A nanobody against ribosome hibernation promoting factor

A glutamate with leucines and a valine for neighbours marked the binding site on ribosome hibernation promoting factor, a bacterial protein that helps keep ribosomes dormant. This charge lay on a face built mainly of strands, bordered by loops and a helix. The binder was a 120-residue nanobody. All structures and binding effects described here were computed rather than measured.

Target sequence: MQIKISTRHGHLNEEHQEHIREKAGKLLHFFQRIMMIEVLVDLQNDEKLVEFLVSAEHKHDFVASDRNKDLHAAIDLVLAKLEMQIRKYKEKVQDHRRTPTRGDGDSAPSVDETGGS

Starting nanobody: QGQLVESGGGLVQPGGSLRLSCADAGSTSSFFLAGWYRQAPGKERELVARILGSSRINYADFVKGRFTISRDNAKSTLYLQMNSLKPEDTAMYYCAKLRGSGGGIEIAYWGQGTRVTVSA

Here is the predicted structure of the unmutated complex.
Amino acid sequence: MQIKISTRHGHLNEEHQEHIREKAGKLLHFFQRIMMIEVLVDLQNDEKLVEFLVSAEHKHDFVASDRNKDLHAAIDLVLAKLEMQIRKYKEKVQDHRRTPTRGDGDSAPSVDETGGS
Amino acid sequence: QGQLVESGGGLVQPGGSLRLSCADAGSTSSFFLAGWYRQAPGKERELVARILGSSRINYADFVKGRFTISRDNAKSTLYLQMNSLKPEDTAMYYCAKLRGSGGGIEIAYWGQGTRVTVSA
């Protein structure tokens, strides 16, 4: 997995860059199919803009942006949004590959959920 | 809010080419998340192409390899190269900067648009 950090209108010191890499790296524990994470930090205003692009296998992308006066808070807000998107994607993939059962595999189509409501 | 200004539109014959440009005159942000949209008369505005981050690009199905989105970060400019133009490509073309929310990608702000007309 590769993590790229870009900064506009300012400079991030090494501690901030390492913090971003550490936080972004935790997404890999949550979703192992992540291939690359790109981070943009824009420091021009009092509220820092943080944007993440998470590129996963099979051309699946997750994108989140947020602003905060505290850089760490902006990063945490972005990660929360990404976790929500990734969680929804994982549920969608499980539904399409198989029914929720004790079995495994990805060969059988899922039972149609709409029939049970 | 930035100010996006498109250029490069015009009248062209079927099969012709145009290159659209978009510059951001008043924004502090980059074209990290950006795209081109179009609106034909009487229709809803629709995605043409978008670029996410350094290399992730998505095209609408109707593009079918005829258009190419790109950007030049040094010039802070977003481009759309349009080849093999058809009459149905006639529309106002808008660039947009995008942002990510918990629900996905949304428009941060629009440009003013440039007109493309494809006719014999």

Numbering runs sequentially along each chain, not by an antibody scheme. The glutamate was target E51, and the nanobody met the surface around it with its three binding loops, CDR1, CDR2 and CDR3. Each variant was compared with the reference, the best design up to that point.

1. With F32V, the complex was predicted to form far less readily. In the reference, F32 of CDR1 lay against target E38, L40, E51 and L53, whereas the valine variant could not be placed reliably on the target. A flat ring can cover both leucines and the carbon stems of glutamates, and valine was probably too short to span them.

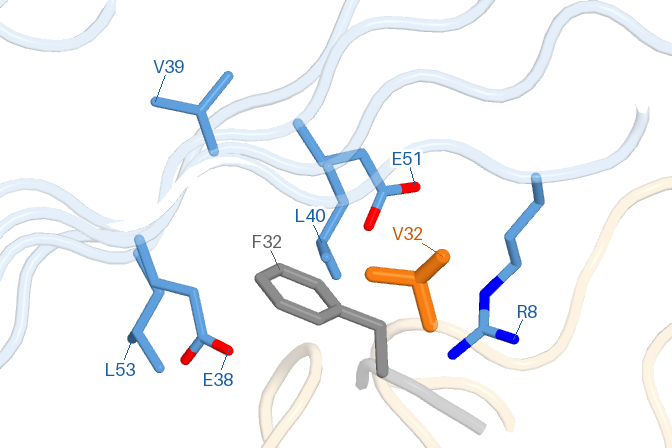
F32V near target E38, L40, E51 and L53, with the old side chain in gray, the new one in orange and target residues in blue. The close-ups each come from a single predicted structure, whose polar contacts are dashed; the description keeps to bonds found in a majority of the models.

2. For F32L, predicted binding was far lower. Leucine is hydrophobic and reaches further than valine, yet it too left the nanobody without a credible binding mode. The patch around target L40 and L53 appeared to need the breadth or flatness of the ring as well as its nonpolar character.

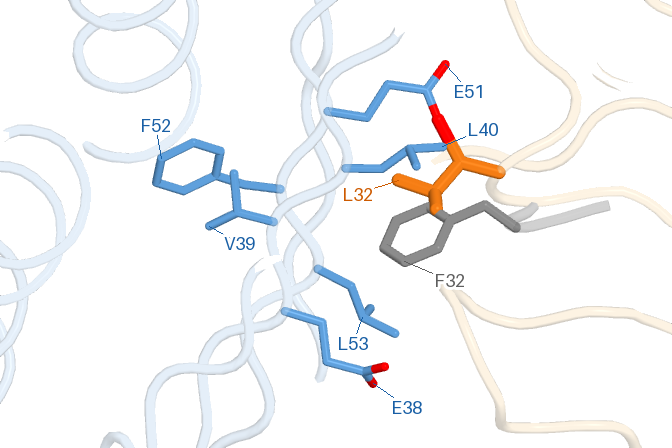
F32L with target E38, L40, E51 and L53.

3. The G100A variant was expected to bind far worse. G100 of CDR3 had hydrogen-bonded to target S65, main chain to main chain, and with alanine no dependable arrangement emerged. Such a close approach may have left no room for a methyl group, or required a backbone conformation that only glycine adopts easily.

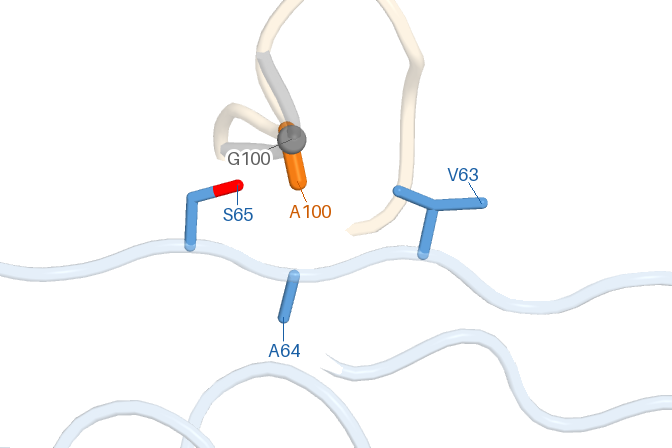
G100A, laid onto the reference pose, beside target V63, A64 and S65.

4. S30N counted as a predicted winner for binding. The CDR1 serine had rested against target R8, while asparagine leaned on L40, at the patch already covered by binder F32. Its longer side chain may have extended that coverage. Binder R56 also gained a hydrogen bond to target S55, and this variant became the reference.

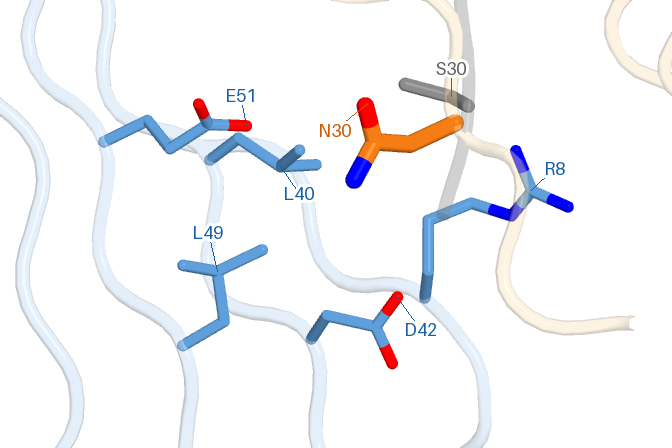
S30N among target R8, L40, D42, L49 and E51.

5. When A108D was introduced, modelled binding improved. The CDR3 alanine had made no lasting contact, and aspartate only grazed target R67, but elsewhere a salt bridge appeared between binder K97 and target E51. The benefit may have combined attraction to the arginine with an indirect adjustment of CDR3. A108D was carried forward with S30N.

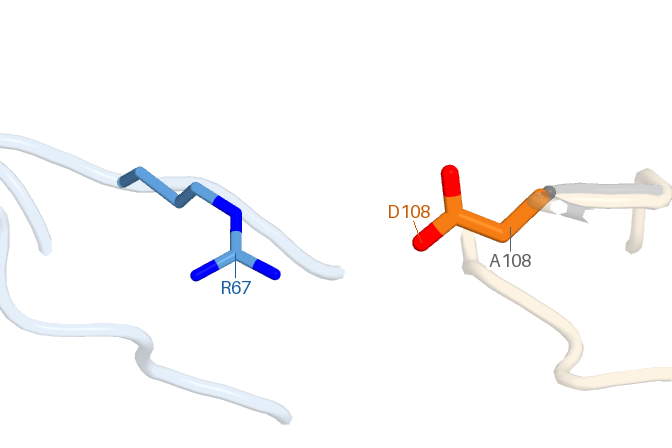
A108D beside target R67.

6. I105P rendered the binder less potent than the reference, by prediction. Proline in CDR3 still touched target V63, as isoleucine had, but binder L33 lost its own contact with that valine. Proline restricts the backbone and may have disturbed the way the two loops shared this nonpolar spot.

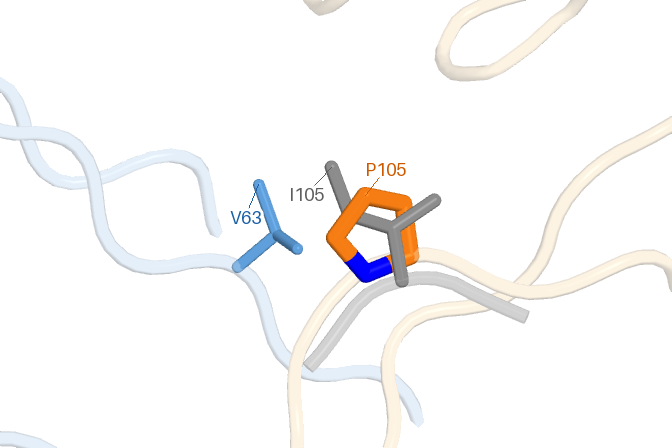
I105P beside target V63.

7. With N30W, the complex was expected to form far less readily. In this comparison, the reference asparagine touched target L40 and hydrogen-bonded to D42. Tryptophan spread across target S6, R8 and L40 but gave up that bond, and the nanobody moved, separating binder F32 from target L53 and binder K97 from target E51. The bulky ring seemed to gain surface at the edge at the expense of the centre.

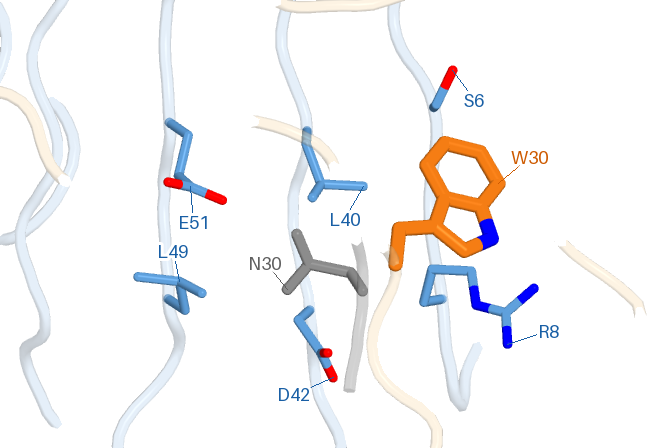
N30W with target S6, R8, L40 and D42.

8. For S101G, computed binding was higher. Serine and glycine made the same backbone hydrogen bond from CDR3 to Q85 on the target helix, so the contacts did not explain the gain. Glycine may have eased the turn next to binder G100. The substitution joined S30N and A108D in the reference.

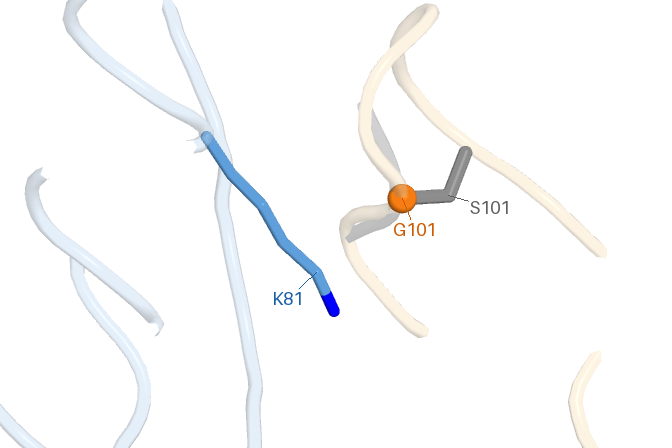
S101G near target K81.

9. The L33Q variant was predicted to bind far worse. The CDR1 leucine had nestled against target E51 and V63; glutamine kept the V63 contact and hydrogen-bonded to the backbone of target F52. However, the nanobody changed position, and its F32, K97 and G100 lost, respectively, the L53 contact, the E51 salt bridge and the main-chain pairing with S65. Satisfying the polar amide apparently cost more than the new bond returned.

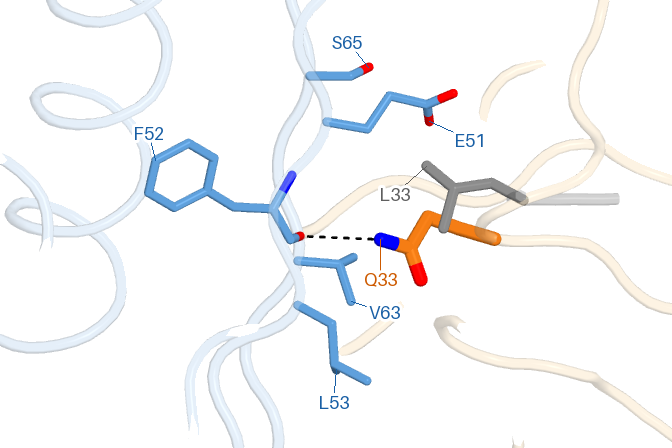
L33Q among target E51, F52, L53, V63 and S65.

10. G104D was a predicted loser by a wide margin. The CDR3 glycine had only brushed target Q85, and aspartate found no consistent partner, a difference too small to explain the result. An added side chain or charge may have disfavored the loop's bound shape.

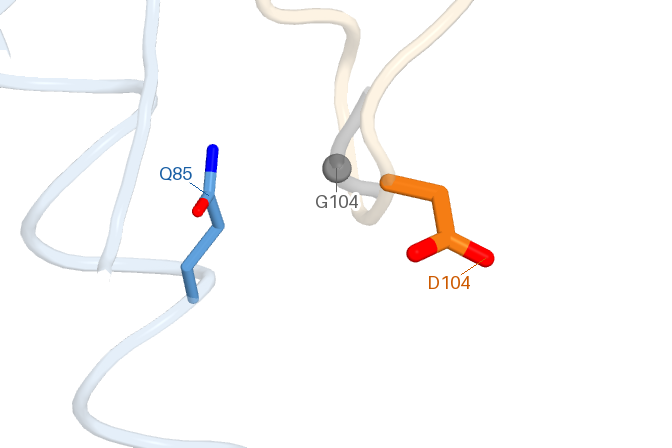
G104D near target Q85.

11. When G102I was introduced, modelled binding stayed about the same. Glycine in CDR3 had skimmed K81, M84 and Q85 of the target helix, and isoleucine settled against K81 and M84. The fuller contact brought no net benefit, perhaps because the loop lost some freedom in exchange. The reference kept G102.

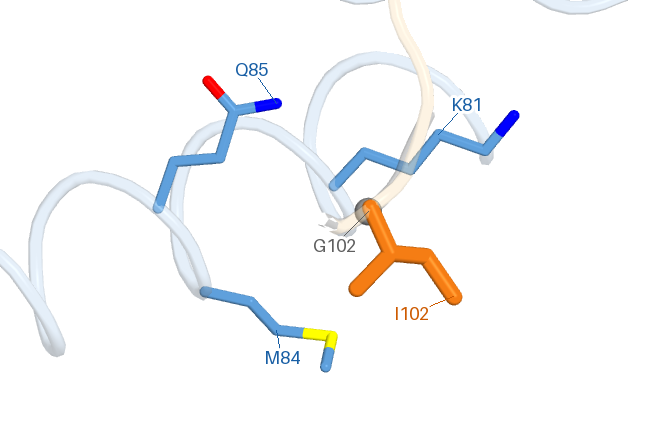
G102I with target K81, M84 and Q85.

12. G100M left the binder far less potent in the prediction. Glycine's hydrogen bonding to target S65 gave way to a complex with no well-defined geometry. Since a small side chain and a long, flexible one fared alike, this CDR3 position probably had little tolerance for any side chain.

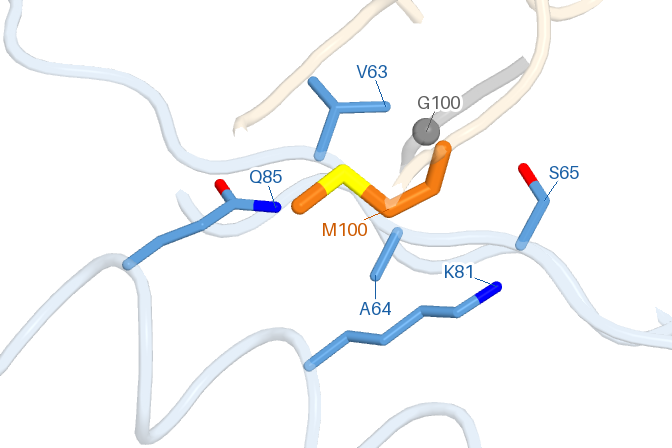
G100M, laid onto the reference pose, with target V63, A64, S65, K81 and Q85.

13. With S29K, the complex was computed to form less readily. Neither serine nor lysine at this CDR1 position held a persistent contact, so the interface offered no direct explanation. Repulsion from nearby target R8 was one possibility.

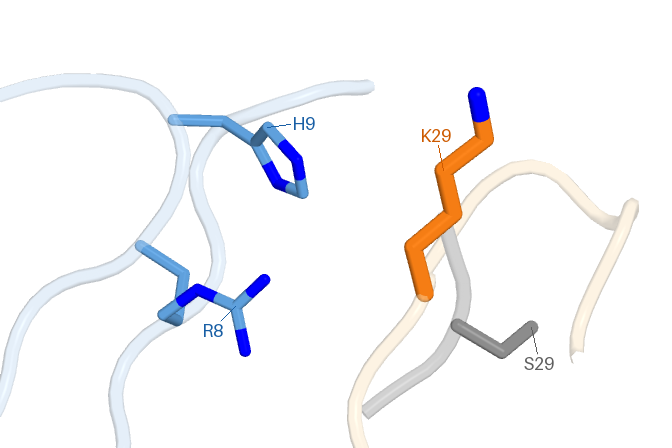
S29K near target R8 and H9.

14. For R56I, predicted binding was roughly steady. The CDR2 arginine had formed a salt bridge with target D61, whereas isoleucine lay against target L53. The nanobody shifted, gaining a hydrogen bond from its N30 to target D42 and a salt bridge from its D108 to target R67. These gains plausibly offset the lost ion pair, and the reference kept R56.

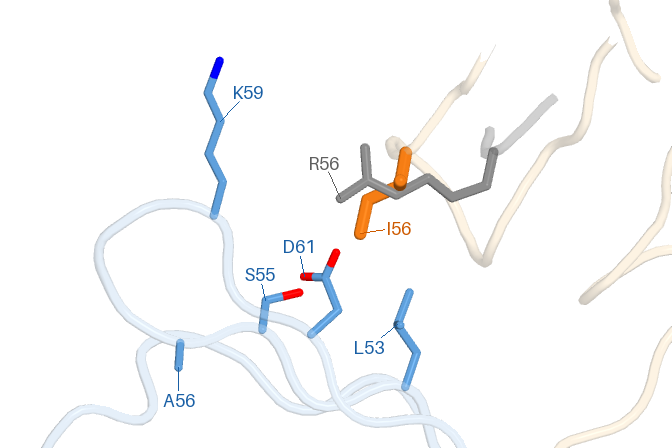
R56I with target L53, S55, K59 and D61.

15. The R99L variant was expected to bind worse. Arginine in CDR3 had made glancing contact with target S65, and leucine touched E51 and S65 just as lightly. Binder D108 even gained a salt bridge to target R67, so the contacts left the decline unexplained. Removing a positive charge near target E51 may have weakened a longer-range attraction.

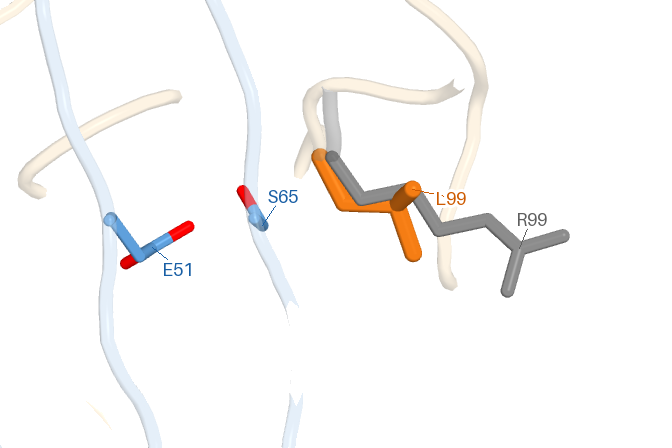
R99L beside target E51 and S65.

16. F32L, now made in the improved reference, was again a heavy loser in predicted binding. Phenylalanine had still covered target E38, L40, E51 and L53, and leucine again yielded no trustworthy placement. The substitutions retained elsewhere evidently could not make up for the ring.

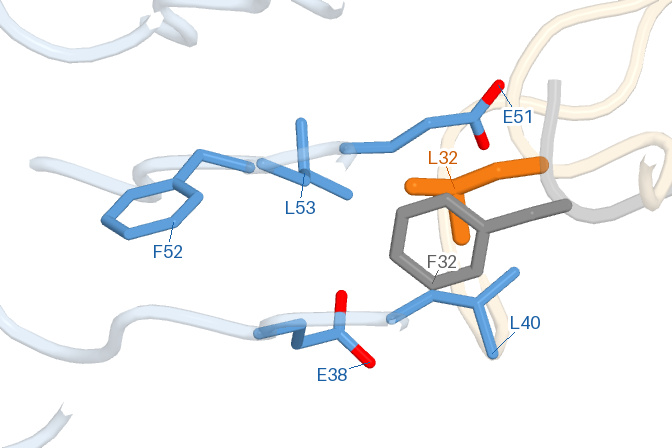
F32L among target E38, L40, E51, F52 and L53.

The best design overall was S30N/S101G/A108D. It was predicted to bind far better than the starting nanobody, and its interface was modelled with confidence.

Final sequence: QGQLVESGGGLVQPGGSLRLSCADAGSTSNFFLAGWYRQAPGKERELVARILGSSRINYADFVKGRFTISRDNAKSTLYLQMNSLKPEDTAMYYCAKLRGGGGGIEIDYWGQGTRVTVSA

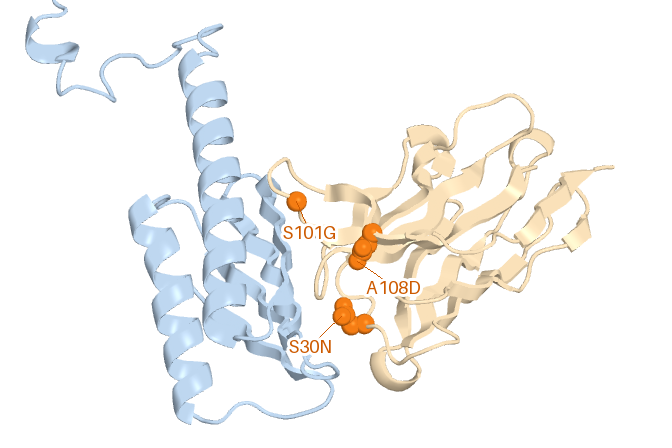
The whole final complex, with the target in pale blue, the binder in pale orange and side chains that differ from the start as orange spheres.

Against this target, the predictions favored a nonpolar centre on the binder: an aromatic F32 over target E38, L40, E51 and L53, with L33 and I105 sharing target V63. They also favored glycine in CDR3, at position 100 for main-chain pairing with target S65, at 101 beside target Q85, and at 104 in preference to aspartate. Around that centre, a modest amide suited binder position 30, and aspartate suited position 108, where it came with a salt bridge from binder K97 to target E51. In CDR2, L52 touched target L53 and S54 hydrogen-bonded to target E38, although neither was varied.

Binder positions 56 and 102 accepted isoleucine without predicted gain, so an added contact alone was a poor guide. The predictions disfavored smaller aliphatic residues at 32, a side chain at 100, a bulky ring at 30, a polar amide at 33, proline at 105, lysine at 29 and leucine in place of R99.